User: The target is a cytochrome c domain-containing protein from the FCB group of bacteria: MFVNLARNWFVVCLVALTTCGCTASPGRKVYIESGCARCHGGGLSGTQMGPPLKDLQQNWGKDQLLKFLKSPNGYKKQNERLQRIAARFRVPMPAFSMDDTSRGRLADYLLEQSK

The starting binder is a nanobody: QVQLQESGGGLVQAGGSLRLSCAASGGTSRLFDMAWFRQAPGKAREFAAGIMIRFGYTDYEDSVKGRFTISRDNAKNTMYLQMNSLKPEDTAVYYCAAAFPTDGSDMKDPNLYRYWGKGTQVTVSS

In silico complex, binder last:
């Protein structure tokens, strides 16, 4: 909710040398529309339903993350770290029906935004 | 564009049961959450029960746990609230609410819900 903080709205948009980062990325659109925020939070901070998504690049390359997103339960069966994380939550992470383009956008978003 | 129609309210004696229904129509394929809120006279609207449609996860306000059960028939786009062991303090207008996926995460927050029914009266006499 942007309540006119700003008469200085112009100043906020000049932070980056690039033209503007004010629009939601395609990956954030996938994140929201797939329902990820209900468990991981709109700001990736987690909830009682799912862990925070922070510094994912420390444990994930893009190809591994794509495989996980396509088949979370199958990937988890072969990964003790993910099994321990999942044991803290009552609801397993579901597989989502999305095309490969959307999954790629989601993965890029998660790797960048979790930093 | 999503329309919600409640039914099943009425007058019941304490200890009795009612089953509320909420039929959803319109652009329902993207619905993610549905919930029942209730409002007693002179009080704020409060969460009673909710369901994450795609995963079946449910949650309840503490005073109704064990007495109320929320469920959904996905084929009919209809949510139900089975209310057992009714008490006079359950007297309220019950509203069906529904939401698309958003960046919100709190099922009990009425601001999560974009679509609302007109409500159905439940009156529990002693």
């Amino acid at each position: 909710m942007f309540v006119n903080l700003a008469r200085n709205w112009f100043v906020v948009c000049l932070v980056a040398l690039t033209t503007c980062g004010c629009t939601a990325s395609p990956g954030r659109k996938v994140y929201i529309e797939s329902g990820c925020a209900r468990c991981h939070g709109g700001g990736l901070s987690g909830t009682q339903m799912g862990p925070p998504l922070k510094d994912l690049q420390q444990n994930w390359g893009k190809d591994q993350l794509l495989k996980f997103l396509k088949s979370p339960n199958g990937y988890k069966k072969q990964n003790e770290r993910l099994q321990r994380i999942a044991a803290r939550f009552r609801v397993p992470m579901p597989a989502f029906s999305m095309d490969d383009t959307s999954r790629g956008r989601l993965a890029d978003y998660l790797l960048e935004q979790s930093k | 564009q999503v329309q919600l129609q409640e039914s099943g309210g009425g007058l019941v004696q304490a200890g009795g049961s009612l089953r509320l229904s909420c039929a959803a129509s319109g652009g329902t394929s993207r619905l993610f959450d549905m919930a029942w809120f209730r409002q007693a006279p002179g009080k704020a609207r409060e969460f009673a029960a909710g369901i994450m449609i795609r995963f079946g996860y449910t949650d309840y306000e503490d005073s109704v746990k064990g007495r109320f059960t929320i469920s959904r028939d996905n084929a009919k786009n209809t949510m139900y609230l089975q209310m057992n062991s009714l008490k006079p303090e359950d007297t309220a207008v019950y509203y069906c609410a529904a939401a698309f996926p958003t960046d919100g995460s709190d099922m009990k927050d009425p601001n999560l819900y974009r679509y609302w029914g007109k409500g159905t009266q439940v009156t529990v006499s002693s």

How does it sit on the target?

Advisor: All structures and binding outcomes here are computed from modeled complexes, not measured. Numbering is sequential along each chain, without an antibody scheme.

The nanobody gathers around target Arg38. In CDR1, Asp33 forms a salt bridge with it, and Phe32 lies against it and target Gly35. In CDR2, Met52 also touches Arg38, Phe55 rests on target Pro94 and Phe96, and Tyr57 meets target Met49. In CDR3, Pro101 sits against target Glu33, Asp103 pairs with target Arg28 and bonds to the backbone of target Gly42, and Ser105 contacts Arg38.

User: Does p.Ser105Ile show enhanced predicted affinity over the start?

Advisor: No, predicted affinity is greatly diminished, so the start remains the working design. Binder Ser105 nestles against target Arg38 and hydrogen-bonds to it through its backbone. With isoleucine, no reliable binding arrangement emerges. A bulky, branched side chain may not fit here.

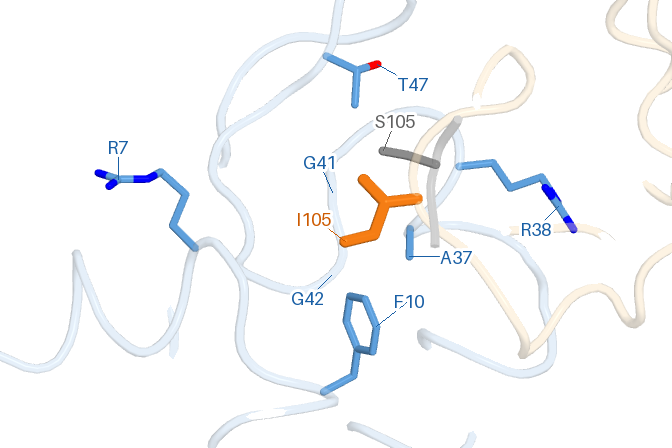
The p.Ser105Ile site near target Ala37, Arg38 and Thr47, with the old side chain gray, the new one orange and target residues blue. Throughout, dashed lines are the polar contacts of just the one model drawn; a bond that most other predictions lack is treated as absent in the text.

User: Is p.Gly104Asn/p.Asp106Gly predicted to be a better, worse or equivalent binder?

Advisor: It is predicted to be better, and becomes the working design. Binder Gly104 and Asp106 only graze the target, whereas Asn104 and Gly106 both make backbone hydrogen bonds to target Arg38. Binder Thr102 gains such a bond as Ser105 loses its own, and binder Arg30 gains a salt bridge to target Glu33. Relocating the flexible glycine may help the loop curl around the arginine, though neither mutation can be credited alone.

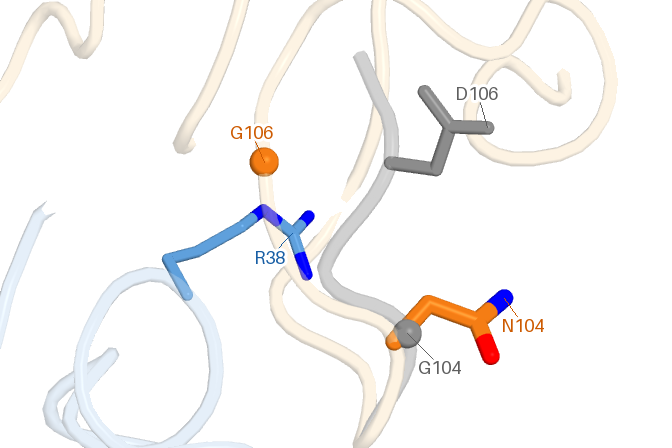
The p.Gly104Asn/p.Asp106Gly sites beside target Arg38.

User: What does p.Asp59Asn/p.Phe100His do to binding?

Advisor: It sharply weakens predicted binding, and the working design stands. Binder Asp59 brushes target Arg90, and the backbone of binder Phe100 bonds to target Arg38. The variant cannot be placed with confidence. Losing a charge or reshaping CDR3 could be responsible, but this round cannot separate them.

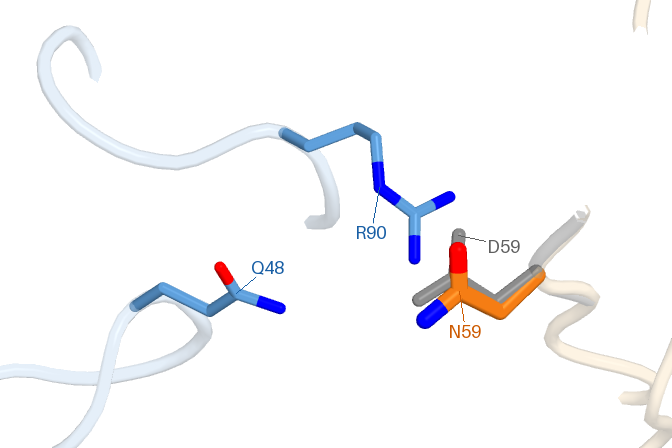
The p.Asp59Asn mutation overlaid on the earlier pose, with target Gln48 and Arg90.

User: Keep or toss p.Pro101Arg/p.Ser105Gln, binding-wise?

Advisor: Toss; predicted binding worsens greatly. Binder Pro101 leans on target Glu33 and binder Ser105 on target Arg38, while the variant finds no convincing fit. Arginine might seem a natural partner for glutamate, but the pair removes proline's rigidity and enlarges position 105, either of which could disturb the loop.

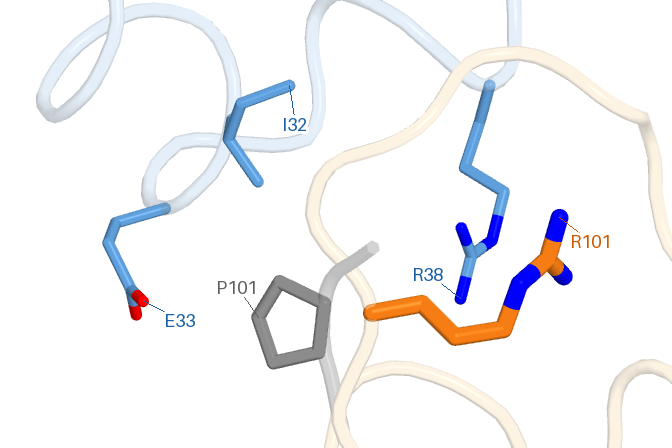
The p.Pro101Arg mutation overlaid on the earlier pose, with target Ile32, Glu33 and Arg38.

User: Give me a call on p.Ser105Asp: keep, cut or indifferent?

Advisor: Cut; modeled binding is far worse. Binder Ser105 touches target Arg38, so an acid looks attractive, yet no dependable complex results. Taken with isoleucine, this suggests that fitting a tight space matters more here than complementing the charge.

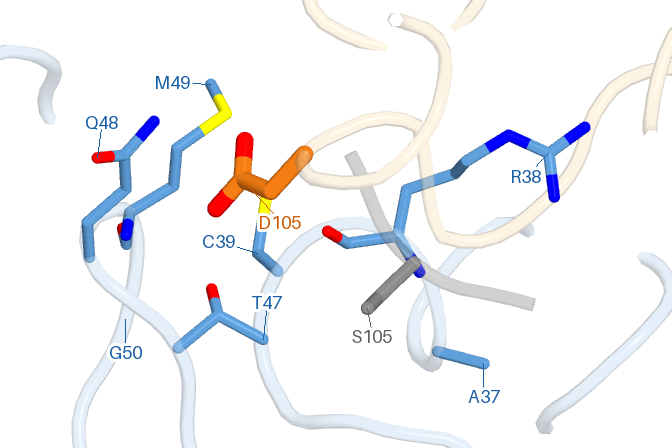
The p.Ser105Asp mutation overlaid on the earlier pose, near target Arg38, Thr47 and Met49.

User: Would you keep p.Phe32Val or drop it?

Advisor: Drop it; predicted binding suffers badly. Binder Phe32 covers target Gly35 and Arg38, whereas valine makes no lasting contact. The backbone bond from binder Thr102 to Arg38 also disappears. Glycine leaves room for a flat ring to approach the helix, and valine is probably too short to reach.

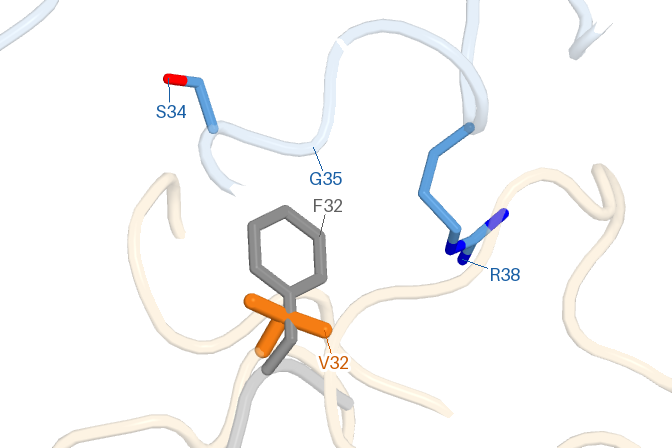
The p.Phe32Val site with target Ser34, Gly35 and Arg38.

User: Does p.Asp33Tyr/p.Asn104Tyr enhance predicted affinity over the working design?

Advisor: No, it is predicted to be much diminished, so neither mutation stays. Binder Asp33 makes a salt bridge to target Arg38, and binder Asn104 holds the same residue through its backbone. The variant's placement is uncertain. Removing the arginine's charge partner is a plausible cause, as is crowding by the new rings.

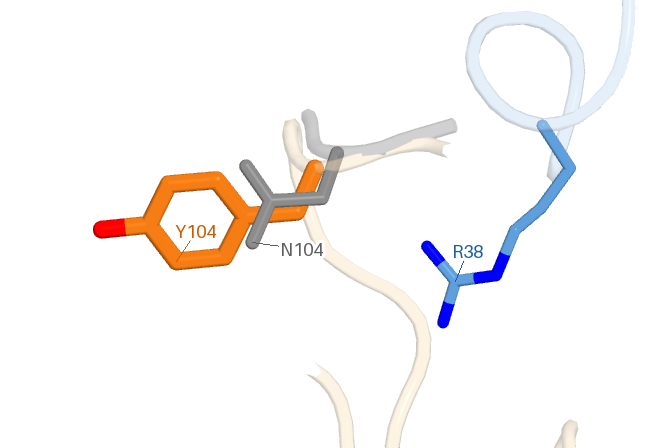
The p.Asn104Tyr mutation overlaid on the earlier pose, beside target Arg38.

User: Evaluate p.Thr102Asn/p.Ser105Ala: better, worse or equivalent?

Advisor: A better binder by prediction, so both mutations join the working design. Binder Asn102 hydrogen-bonds to target Arg38 through backbone and side chain, as threonine does. Where Ser105 presses against Arg38, binder Ala105 only skims it and target Ala37, Gly41 and Thr47. These contacts do not explain the gain, although alanine fits the idea that position 105 should stay small.

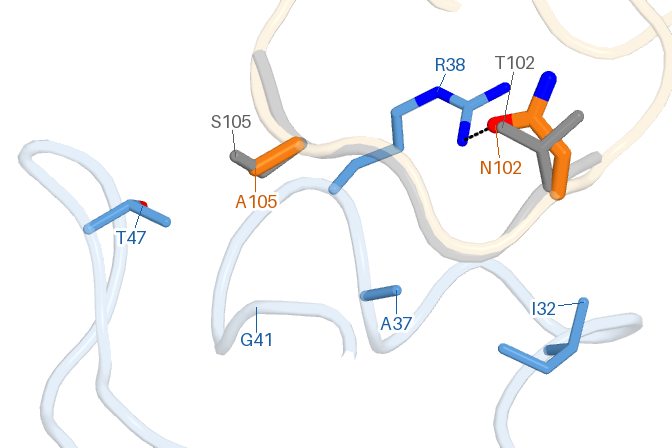
The p.Thr102Asn/p.Ser105Ala sites with target Ile32, Ala37, Arg38, Gly41 and Thr47.

User: What does p.Asn104Lys do to binding?

Advisor: It strengthens predicted binding and is carried forward. Binder Lys104 retains asparagine's backbone bond to target Arg38. Elsewhere, binder Arg54 gains a hydrogen bond to the backbone of target Glu33, while binder Asp103 loses its salt bridge to target Arg28. The benefit may come from a subtle resettling of the nanobody, since the lysine itself adds no new contact.

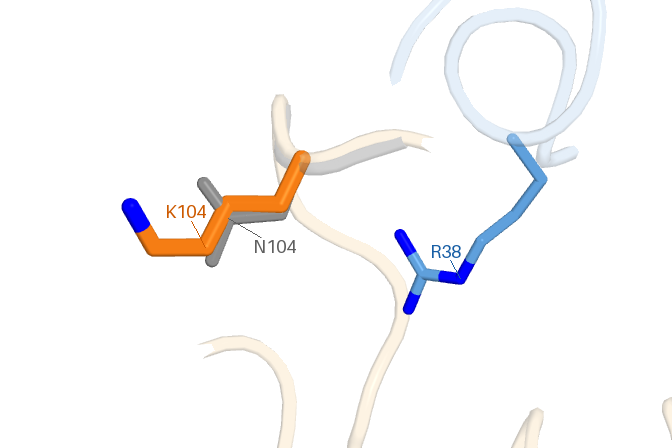
The p.Asn104Lys site beside target Arg38.

User: And p.Asp103Leu/p.Leu112Ala: keep or toss?

Advisor: Toss; computed binding falls steeply. Binder Asp103 bonds backbone to backbone with target Gly42, and binder Leu112 flanks target Arg38. The variant has no trustworthy pose. It puts a greasy side chain at a polar position and trims a packing residue, and either could hurt.

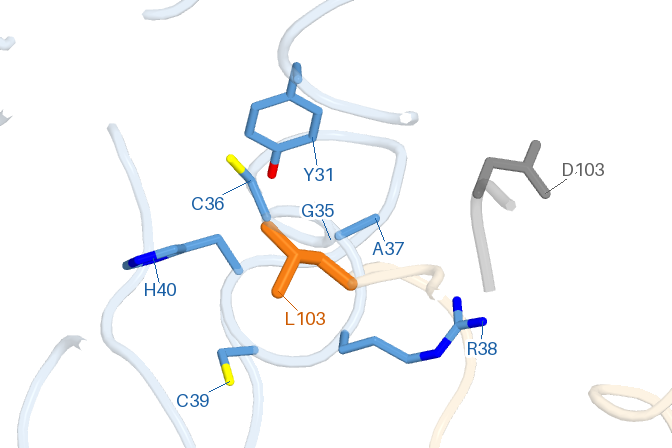
The p.Asp103Leu mutation overlaid on the earlier pose, near target Tyr31, Ala37, Arg38 and His40.

User: What is your call on p.Asp103Glu/p.Gly106Asp: keep, cut or indifferent?

Advisor: Cut; binding is expected to be far worse. Binder Asp103 and Gly106 make main-chain bonds to target Gly42 and Arg38, respectively, and the variant does not settle convincingly. Side chains influence which shapes a backbone can adopt, so lengthening one or giving up glycine may distort the loop.

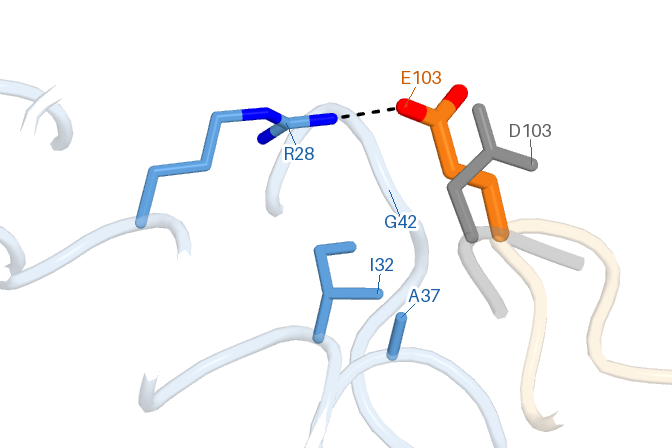
The p.Asp103Glu site with target Arg28, Ile32, Ala37 and Gly42.

User: Would you keep or drop p.Pro101Met?

Advisor: Drop it; modeled binding suffers heavily. Binder Pro101 touches target Glu33, while methionine spreads across target Ile32 through Gly35. Binder Tyr57 and Asp103 also gain contact with target Met49 and Ile32, respectively. However, binder Phe32 leaves target Ser34, and binder Arg54 loses its bond to Glu33. Proline's restraint on the loop may be worth more than the extra packing.

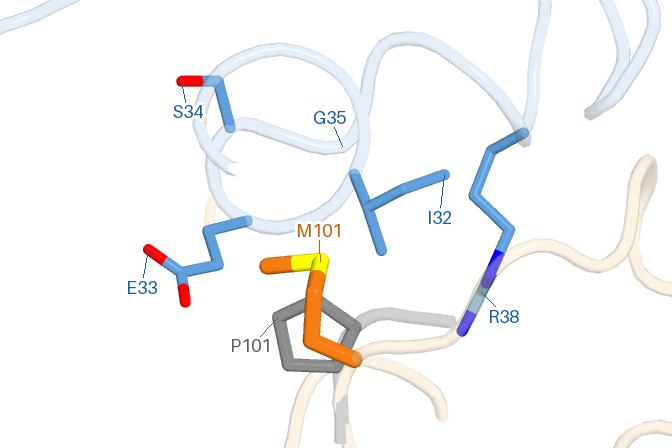
The p.Pro101Met site with target Ile32, Glu33, Ser34, Gly35 and Arg38.

User: Does p.Asp59Glu/p.Leu112Phe show enhanced predicted affinity?

Advisor: No, predicted affinity is diminished, and the working design is unchanged. Binder Glu59 forms a salt bridge with target Arg90, which the shorter aspartate hardly reaches. But binder Phe112 makes no consistent contact where leucine lies against target Arg38. That loss may outweigh the new bridge.

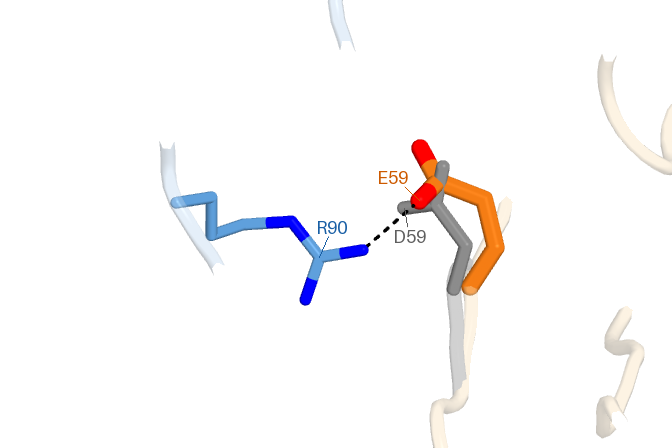
The p.Asp59Glu site beside target Arg90.

User: Evaluate p.Arg30Ser/p.Tyr57Arg: better, worse or equivalent?

Advisor: A far worse binder by prediction, so it is set aside. Binder Arg30 pairs with target Glu33, while binder Tyr57 lies across target Val91, Pro92 and Pro94 and bonds to Pro92's backbone. The variant yields no clear complex. Serine cannot form the salt bridge, and arginine probably suits that nonpolar patch poorly, but their shares of the loss are unknown.

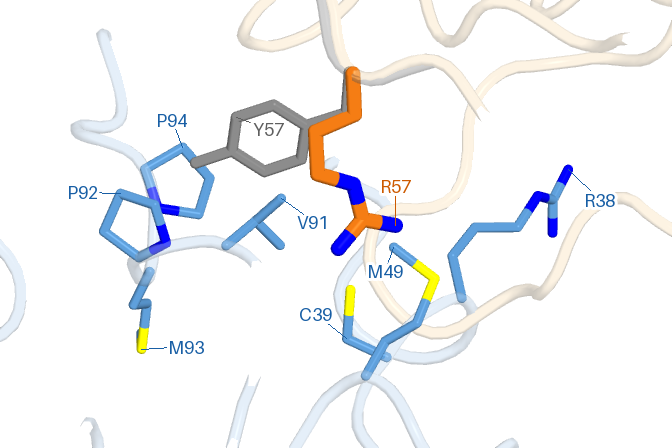
The p.Tyr57Arg mutation overlaid on the earlier pose, near target Met49, Val91, Pro92 and Pro94.

User: What does p.Asp103Leu alone do to binding?

Advisor: It greatly weakens predicted binding and is not kept. Binder Asp103 bonds to the backbone of target Gly42, and the leucine variant again lacks a reliable placement, even with binder Leu112 intact. Since the variant containing Glu103 also fares badly, aspartate's short, polar side chain may support the loop's shape.

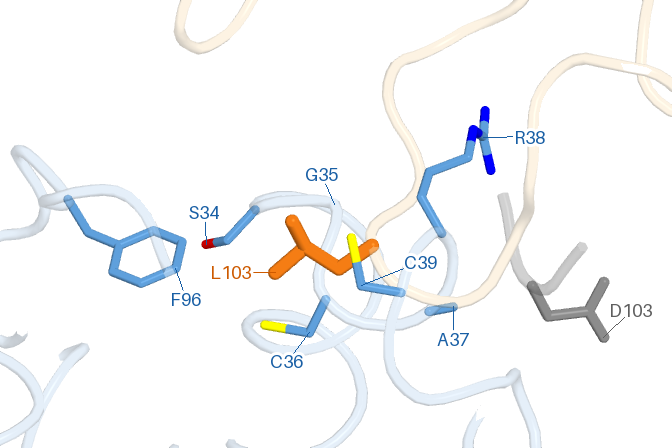
The p.Asp103Leu mutation overlaid on the earlier pose, near target Ser34, Gly35, Arg38 and Phe96.

User: Which design comes out best, and what does this target want?

Advisor: The best carries p.Thr102Asn/p.Gly104Lys/p.Ser105Ala/p.Asp106Gly and is predicted to bind far better than the start, with a confidently modeled interface.

Its sequence is: QVQLQESGGGLVQAGGSLRLSCAASGGTSRLFDMAWFRQAPGKAREFAAGIMIRFGYTDYEDSVKGRFTISRDNAKNTMYLQMNSLKPEDTAVYYCAAAFPNDKAGMKDPNLYRYWGKGTQVTVSS

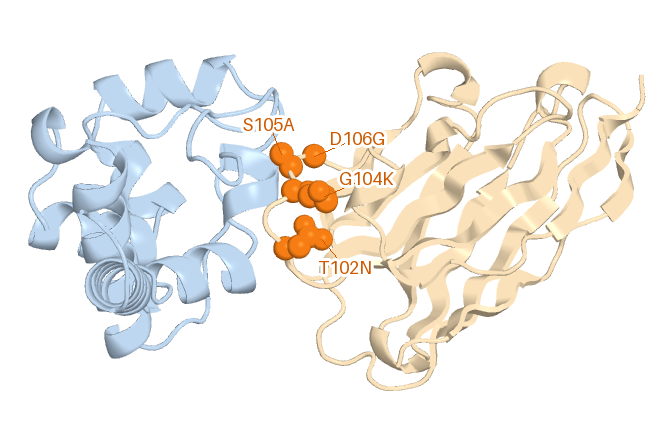
The whole final complex, with the target pale blue, the binder pale orange and side chains that differ from the start as orange spheres.

The predictions favor a binder that encloses target Arg38. On the binder, Asp33 supplies the opposite charge, Phe32, Met52 and Leu112 provide nonpolar walls, and the backbone at 100, 102, 104 and 106 offers hydrogen bonds. The favored CDR3 has rigid Pro101, polar Asn102, Asp103 beside target Gly42, Lys104, a small residue at 105 and flexible Gly106.

Around that center, the favored design sets aromatic Phe55 and Tyr57 against the target's nonpolar stretch from Val91 to Phe96, with binder Arg30 and Arg54 engaging target Glu33. Several of these preferences rest only on paired mutations or modeled contacts. The clearest changes to avoid, by prediction, are bulk or negative charge at binder position 105, valine for the ring at 32, methionine for the proline at 101 and leucine at 103.